Designing a minibinder against a PqqD family protein

A surface that mixes greasy side chains with charged ones poses an awkward chemical problem. A binder has to cover the hydrocarbon while offering partners to the polar groups it takes away from water. The site considered here, on a PqqD family protein from Lactobacillales, spread leucines, phenylalanines and glutamates across strands, helices and loops.

The target sequence: MFELLLDTEFLTFSDQAVLVKEGYIFEINETGEEIIRMIIKGNDIDDIKLYLFEKFNVVDKHELDNDVDNFVEFLLKNELARRVL

The starting minibinder, 94 residues long: SPAARGRLFGLLEAIAADDDDLRAVLYEFGGGLDDEVEALLRRLRRLARRLWDAVLQRRRGEGDPAAVEAEIADLLERIFDTKDEILAELRRQQ

Co-folded model of the target and the binder:
């Protein structure tokens, strides 16, 4: 399970979303925005993958799983989120 | 999807870095910067720092809340406008 760090700010404007931390801005797309909202709600990664698979009628489950894993790894690498028990 | 992956790690990840990191990333990706692109990237970095300052002001409850929200929205608009200028300039040079 994951959570955003306290110094990570999620901002939306128009139809765009960003994560902001210290002088850094990270643009996120619609899929990433959904992942962030589900992390904030306390869903684990398996629930997130299932939700996105169903919501977007995904044909390639492996590609979706890789995209989600890569996004979470991006969040961890940039210290935007952390693992929690 | 490849499109989702590209958008998650696009040019804005590079603008989040400080000046030296940004220059190194763009150098490895496409070669050296010209003066026009470098100036735009430095502007983008200044906007990002101002945005973070405004976010902190909002978190602390400092200043007029409506003015702080308006500043955050204005900075975001200018950041994405500057990103568009950078992309347009890179396209023109290539």
């Amino acid at each position: 399970m994951f959570e955003l760090l306290l110094d990570t700010e999620f901002l939306t404007f128009s139809d765009q979303a960003v994560l902001v931390k210290e002088g850094y801005i990270f643009e996120i797309n619609e899929t990433g925005e959904e992942i962030i909202r589900m992390i904030i709600k306390g869903n684990d990664i398996d629930d997130i993958k299932l939700y996105l698979f169903e919501k977007f009628n995904v044909v390639d489950k492996h590609e979706l799983d890789n995209d989600v894993d890569n996004f979470v790894e991006f969040l961890l690498k940039n210290e935007l989120a952390r693992r929690v028990l | 999807s490849p499109a989702a992956r590209g958008r998650l790690f696009g040019l804005l990840e590079a603008i989040a870095a400080d000046d030296d990191d940004l220059r190194a990333v763009l150098y490895e990706f496409g070669g050296g910067l010209d003066d026009e692109v470098e100036a735009l990237l430095r502007r983008l970095r200044r906007l990002a720092r101002r945005l973070w300052d405004a976010v902190l002001q909002r978190r602390r409850g400092e200043g007029d809340p409506a003015a702080v929200e308006a500043e955050i929205a204005d900075l975001l608009e200018r950041i994405f406008d500057t990103k568009d200028e950078i992309l347009a300039e890179l396209r023109r040079q290539q």

Every structure described here, and every gain, loss or lack of change, was estimated by computation rather than measured.

The starting design met the target mainly through its second and third helices. Binder Leu51, Trp52, Leu76, Ile79 and Phe80 covered a patch that included target Leu11, Phe13, Val18, Val20 and Ile25. Binder Arg58 and Arg59 formed salt bridges with target Glu9, and binder Lys83 formed one with target Glu27. Each trial mutated the binder and was compared with the baseline, the best design up to that point.

Trial 1, Arg5Asn + Arg58Phe, sharply reduced predicted binding, and the complex could no longer be modelled reliably. Binder Arg5, in the N-terminal loop, had made no lasting contact, whereas Arg58 on the second helix had paired with target Glu9. A phenyl ring cannot balance a carboxylate's charge, so the missing salt bridge was the likelier cause.

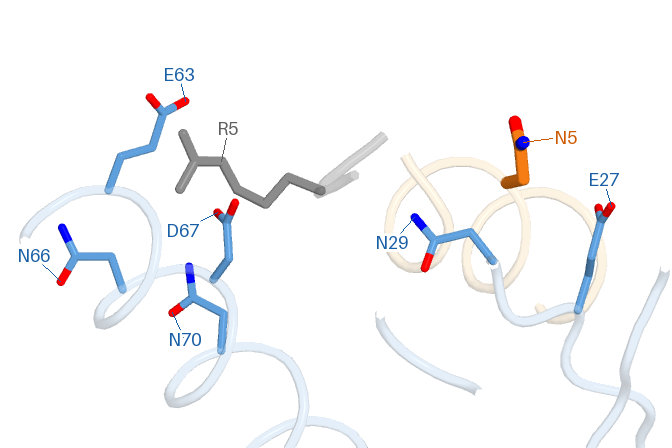
Arg5Asn laid onto the earlier pose near target Asn29, Glu63 and Asp67, with the old side chain gray, the new one orange and target residues blue. The close-ups each come from a single predicted structure, whose polar contacts are dashed; the text follows the consensus of the predictions, so the two can differ.

With Ser1Tyr + Ile15Glu in trial 2, predicted binding was essentially unchanged. Serine had only grazed the target, while tyrosine lay against target Val58 and Leu64 and hydrogen bonded to the latter's backbone. Position 15, in the binder's strand, made no stable contact either way. The extra N-terminal contacts brought no clear benefit, and the starting design remained the baseline.

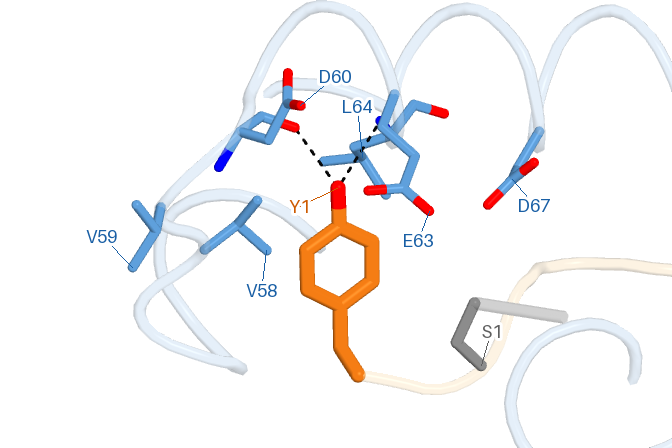
Ser1Tyr near target Val58 and Leu64, with the old binder laid onto the new pose.

Trial 3, Leu8Asn + Leu12Val, had a positive predicted effect and became the baseline. The pose shifted. Binder Leu8 had skimmed target Phe74, whereas Asn8 hydrogen bonded through its backbone to target Asn29. Leu12 had lacked a stable partner, but Val12 nestled among target Phe26, Phe71 and Phe74. Binder Phe9 reached target Thr31 and Leu64, and binder Glu13 paired backbone to backbone with target Glu27. Valine favors extended backbones, so it may have helped seat the strand while filling an aromatic pocket.

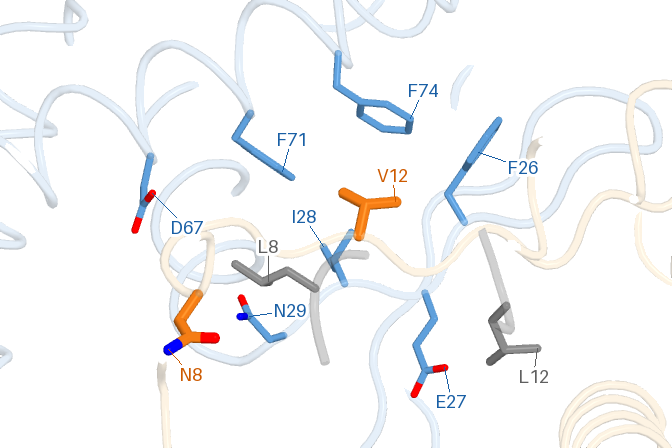
Leu12Val and Leu8Asn near target Phe26, Asn29, Phe71 and Phe74, with the old binder laid onto the new pose.

Glu13Gln + Trp52Leu, in trial 4, was expected to hurt and was dropped. Glutamine removed a like-charge encounter with target Glu27, but the backbone pairing went too. On the second helix, Trp52 had spanned target Asp7, Val20, Lys21 and Glu22, while the smaller leucine met Gly23 and Ile25 instead. Binder Leu51 and Ile79 also lost hydrophobic contacts. Either mutation could have been responsible.

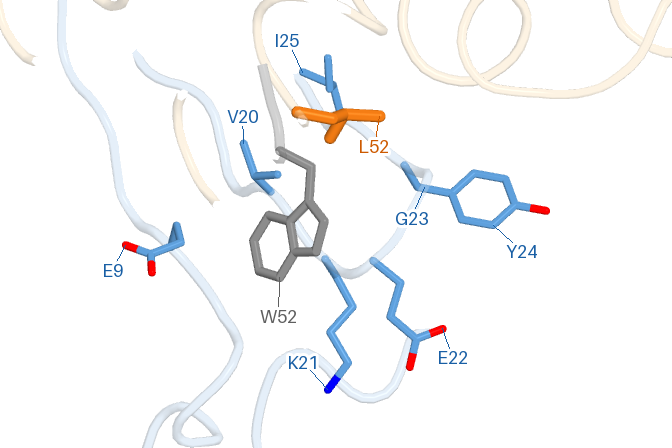
Trp52Leu beside target Val20, Lys21, Glu22, Gly23 and Ile25.

Trial 5 tested Asn8Leu + Arg91Ala, and the predicted effect was neutral. Binder position 91, on the third helix, stayed out of the interface. Restoring Leu8 traded the hydrogen bond to target Asn29 for a glancing touch on Glu27, and in the shifted pose binder Phe9 and Glu13 lost their recent gains. That this cost so little suggested Val12 mattered more than Asn8 in trial 3. The baseline kept Asn8.

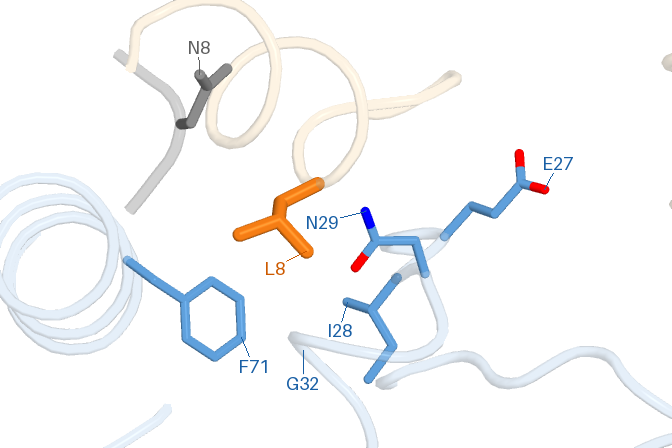
Asn8Leu near target Glu27 and Asn29, with the old binder laid onto the new pose.

In trial 6, Asp19Asn + Phe80Met reduced predicted binding greatly. Binder loop position 19 merely went from no stable contact to brushing target Tyr24. On the third helix, Phe80 had covered target Phe13, Gln16, Val18 and Glu27, and methionine retained only Phe13 and Glu27. A flexible chain probably could not replace the broad, rigid ring.

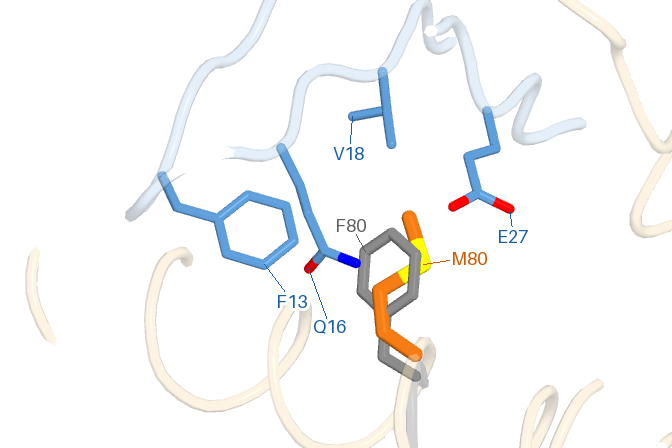
Phe80Met among target Phe13, Gln16, Val18 and Glu27.

Leu11Phe + Arg59Glu followed in trial 7, with a strongly negative predicted effect and no trustworthy model of the complex. Binder Leu11 had held target Asn29 through backbone hydrogen bonds, which phenylalanine could in principle preserve. Binder Arg59 had bonded to the backbone of target Leu6 and Thr8, lain against Asp7 and paired with Glu9. Reversing its charge beside those acids plausibly turned attraction into repulsion.

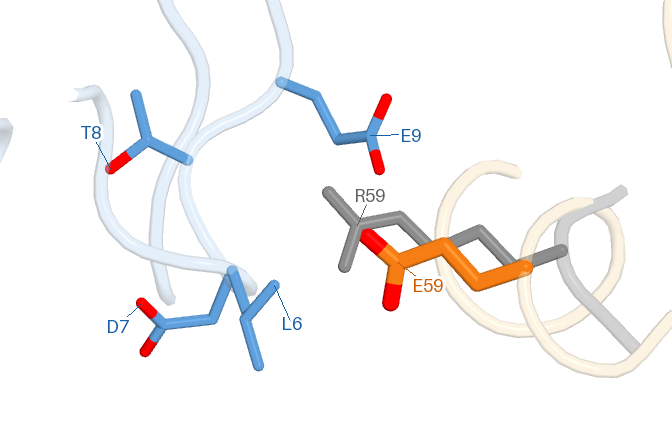
Arg59Glu beside target Leu6, Asp7, Thr8 and Glu9.

Predicted binding fell with Gly6Lys + Ile15Ser in trial 8. Binder loop position 6 lost only a faint touch on target Glu63. Ile15, uninvolved in the starting pose, by now lay against target Ile25 and paired with its backbone, and serine hardly reached that residue. Giving up a hydrophobic, strand-favoring side chain probably loosened the pairing.

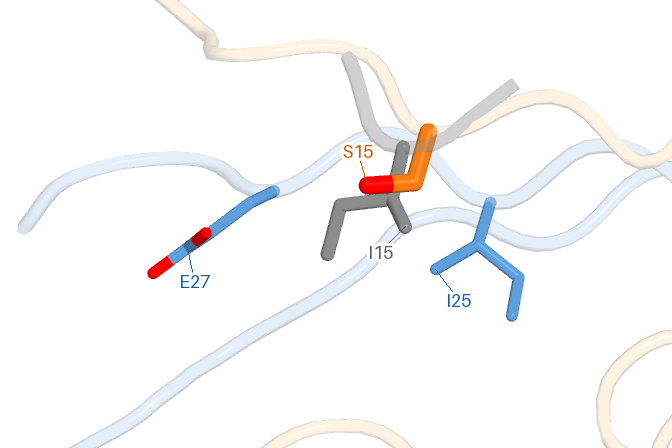
Ile15Ser next to target Ile25 and Glu27.

Trial 9, Ala14Phe + Leu76Tyr, was expected to hurt badly, and the binder's placement became uncertain. Ala14 in the binder's strand had touched target Phe26, and Leu76 on the third helix had fitted against target Leu11 and Phe13. Both replacements added bulky rings at existing contacts, so crowding was plausible at either.

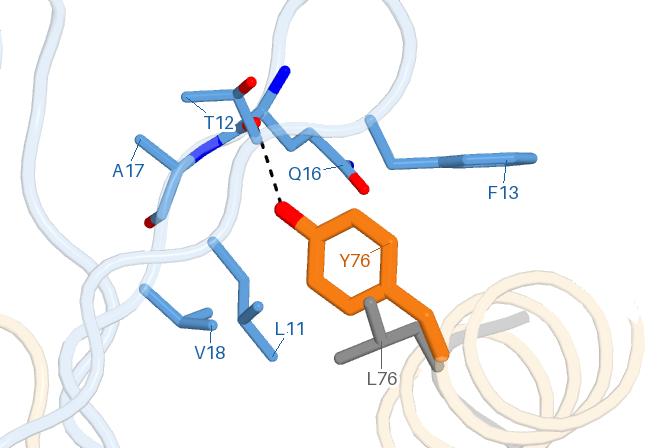
Leu76Tyr near target Leu11, Phe13 and Val18.

For Arg7His + Trp52His in trial 10, the predicted effect was a large loss. Binder loop position 7 remained peripheral. His52 hydrogen bonded to the backbone of target Glu22 but gave up tryptophan's contacts with Asp7, Val20 and Lys21. Binder Glu13 and Ile15 also lost their backbone pairing with the target. As with leucine, the smaller side chain seemed unable to replace the indole's coverage.

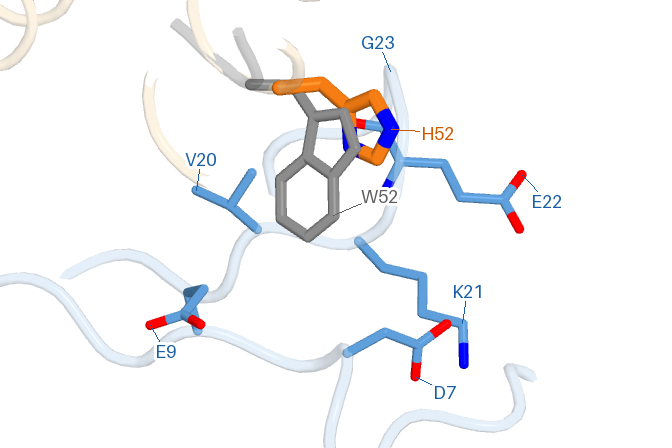
Trp52His near target Asp7, Val20, Lys21 and Glu22.

Trial 11, Pro2Leu + Asp18Pro, improved predicted binding, and both mutations entered the baseline. Binder position 2 had no stable contact before or after. In the loop following the strand, Asp18 had only grazed target Tyr24, while proline sat against Gly23 and Tyr24. Its nonpolar ring suits an aromatic neighbor and may have stiffened the loop. Elsewhere, binder Phe9 gained target Leu52 and binder Val12 lost target Phe26.

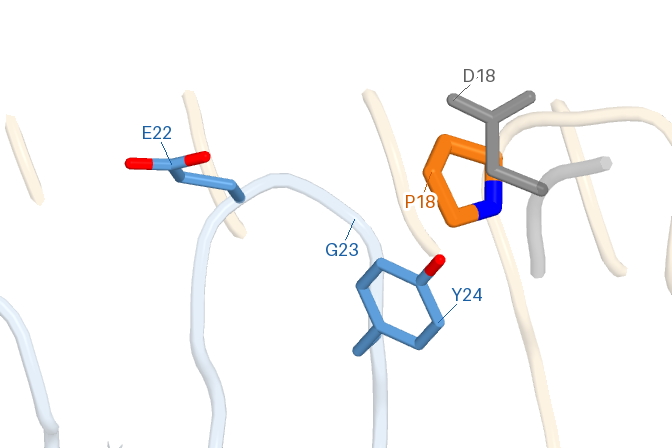
Asp18Pro beside target Gly23 and Tyr24.

Pro18Ile + Arg58Ala, in trial 12, reduced predicted binding steeply and left no dependable pose. Isoleucine kept position 18 nonpolar but removed the backbone restraint next to target Gly23 and Tyr24. Alanine could not form the salt bridge to target Glu9. This echoed trial 1, though the partner mutation again prevented singling out Arg58.

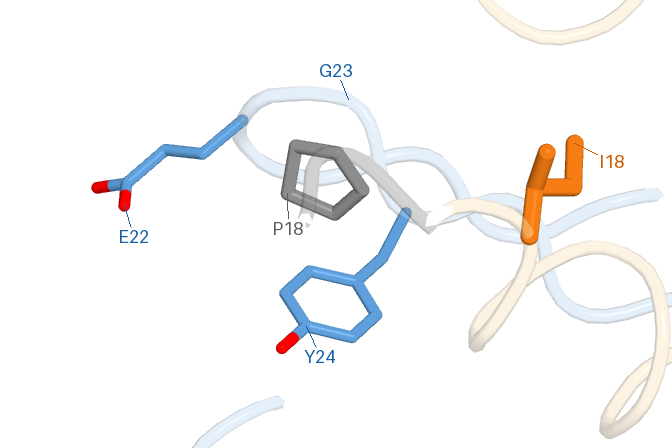
Pro18Ile laid onto the earlier pose near target Gly23 and Tyr24.

In trial 13, Ala3Leu + Ala14Leu was expected to help, and the pair was carried forward. Binder Leu3 reached target Val59, where alanine had made no lasting contact. Leu14 met target Phe26 as alanine had, but offered more hydrocarbon. Binder Val12 regained Phe26, and binder Asp21 picked up a hydrogen bond to target Tyr24. Both leucines plausibly buried more nonpolar surface, and their shares could not be separated.

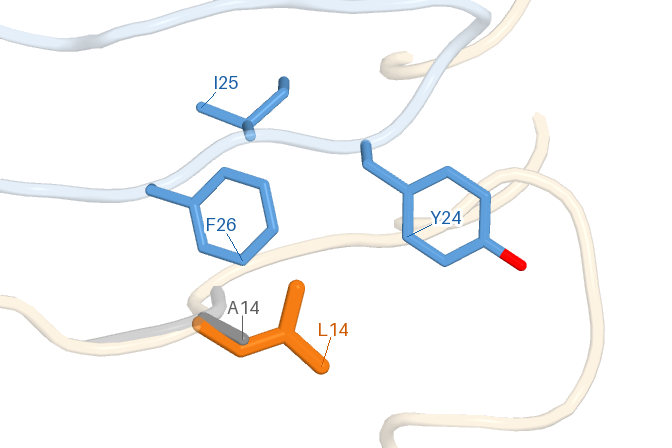
Ala14Leu near target Tyr24, Ile25 and Phe26.

Trial 14, Arg5Gln + Leu11Phe, left predicted binding about where it was, so the baseline stood. Unlike arginine, binder Gln5 touched target Phe74, while binder Phe11 kept leucine's contacts with target Asn29, including the backbone hydrogen bonds. This tolerance of Phe11, albeit on a later baseline, pointed to Arg59Glu as the damaging mutation in trial 7.

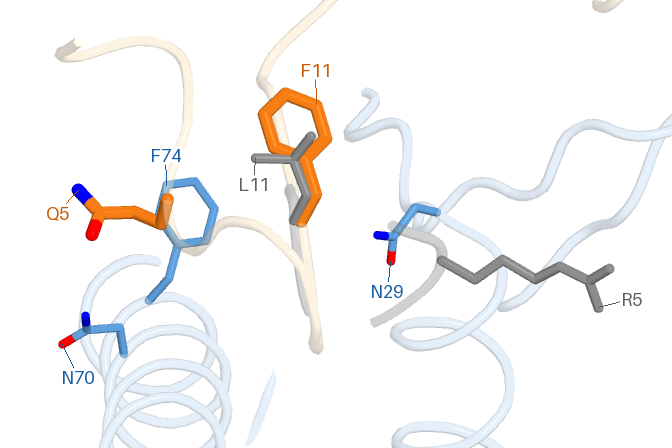
Leu11Phe and Arg5Gln near target Asn29, Asn70 and Phe74.

The predicted effect of Ile79Met + Lys83Met in trial 15 was severely negative, with no reliable docked structure. On the binder's third helix, Ile79 had rested on target Ile25 and Lys83 had paired with target Glu27. The methionines removed a compact branched contact and a positive charge together, and either loss might have mattered.

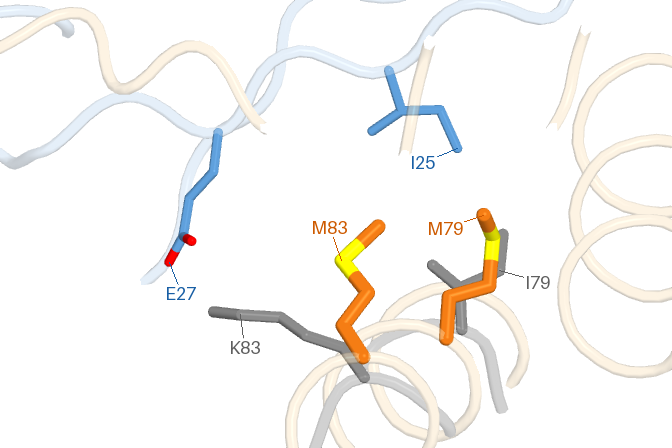
Ile79Met and Lys83Met near target Ile25 and Glu27.

Trial 16 introduced Ile15Asn + Phe80Lys, and predicted binding dropped drastically, leaving the binding mode unresolved. Binder Ile15 had lain against target Ile25 and Glu27, and binder Phe80 over the patch around target Phe13 and Val18. Polar replacements were probably a poor match for these largely hydrophobic neighbors, consistent with trials 6 and 8.

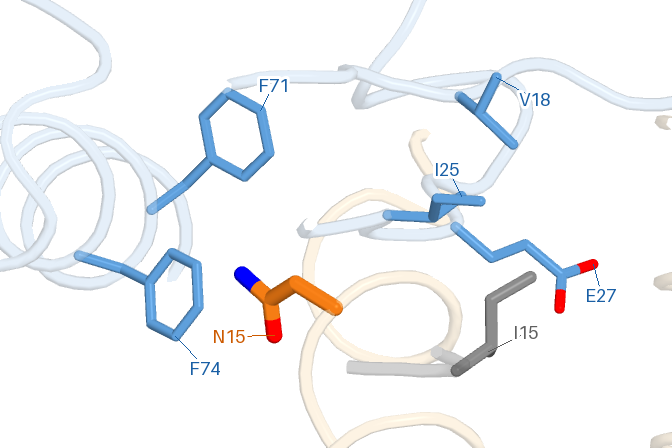
Ile15Asn laid onto the earlier pose near target Val18, Ile25 and Glu27.

Pro18Lys + Arg59Tyr, in trial 17, was expected to hurt greatly and gave no convincing complex. Lysine replaced the rigid ring beside target Gly23 and Tyr24 with a flexible, charged chain. Tyrosine could donate a hydrogen bond, as Arg59 had to the backbone of target Leu6, but could not supply the charge for Glu9. Both changes were reasonable suspects.

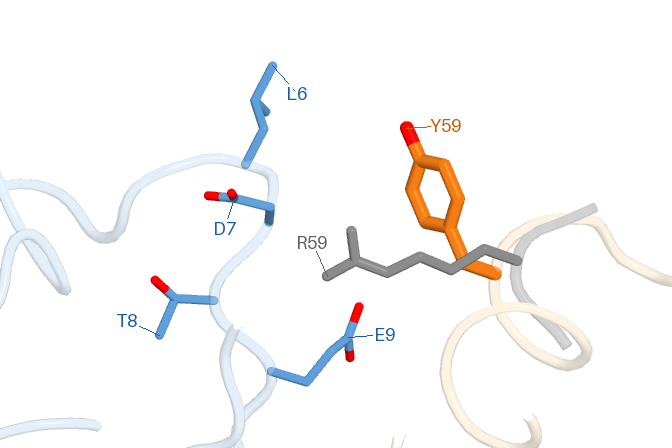
Arg59Tyr beside target Leu6, Asp7, Thr8 and Glu9.

With Ile15Val + Leu51Tyr in trial 18, predicted binding was much reduced and the pose could not be trusted. Valine shortened the binder side chain facing target Ile25 while preserving its branching. Tyrosine was the harsher change, putting a ring and hydroxyl where binder Leu51 had fitted against target Val20 and Ile25. Crowding there seemed likelier, although it was not tested alone.

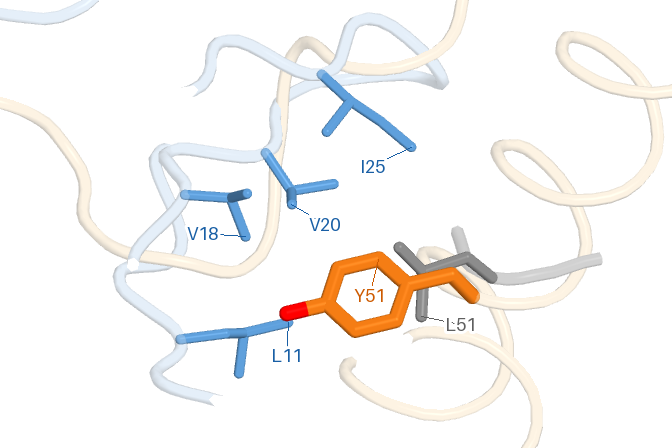
Leu51Tyr laid onto the earlier pose near target Leu11, Val20 and Ile25.

Trial 19, Phe9Pro + Glu13Arg, made no clear difference to predicted binding and was not kept. Binder Phe9 had touched target Thr31, Phe56, Val58, Leu64 and Asp67, and proline kept none of these. Binder Arg13 preserved the backbone pairing with target Glu27 and turned a like-charge encounter into a salt bridge. Binder Ser1 and Leu3 also found new contacts, so gains may have offset losses.

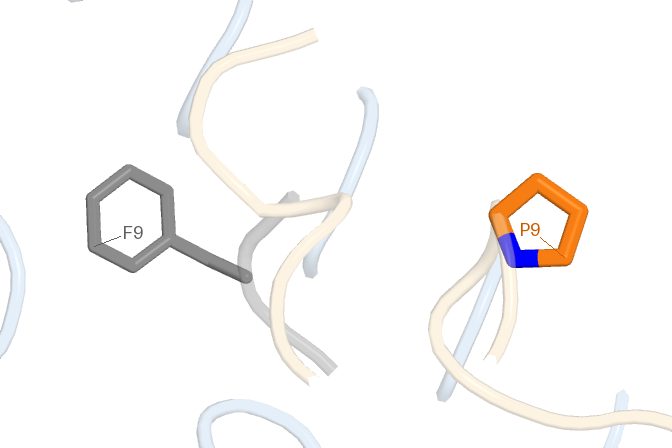
Phe9Pro, with the old binder laid onto the new pose and no target residue close enough to draw.

The best design overall came from trial 13 and carried Pro2Leu + Ala3Leu + Leu8Asn + Leu12Val + Ala14Leu + Asp18Pro. Its predicted binding was far better than that of the start, and its interface was modelled with confidence.

The final sequence: SLLARGRNFGLVELIAAPDDDLRAVLYEFGGGLDDEVEALLRRLRRLARRLWDAVLQRRRGEGDPAAVEAEIADLLERIFDTKDEILAELRRQQ

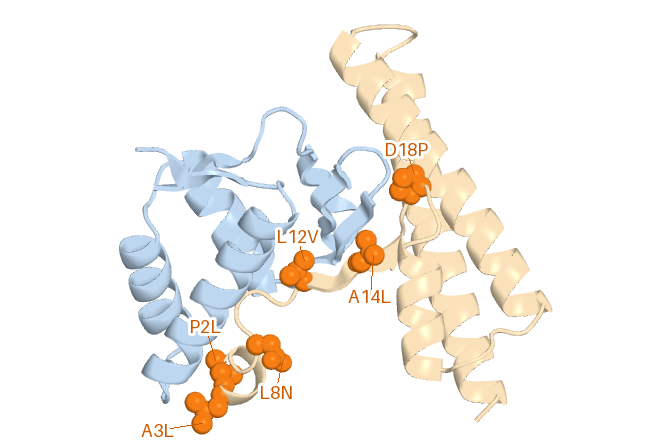
The whole final complex, with the target pale blue, the binder pale orange and side chains that differ from the start as orange spheres.

The predictions favored a binder that laid a strand along target residues 25 to 29 while its helices covered the neighboring patch. In and around that strand, they favored valine at binder position 12 for target Phe26, Phe71 and Phe74, leucine at 14 for Phe26, isoleucine at 15 for Ile25, and proline at 18 for Tyr24. On the helices, they favored broad aromatics at 52 and 80, aliphatic side chains at 51, 76 and 79, arginines at 58 and 59 facing target Glu9, and lysine at 83 facing target Glu27.

Because mutations came in pairs, these preferences remained inferences. The changes to avoid, by prediction, were removing those positive charges, shrinking the helical aromatics, putting tyrosine at 51 or 76, and making position 15 polar once its strand was paired. The N-terminal loop was often more forgiving, but extra contacts there did not reliably improve predicted binding.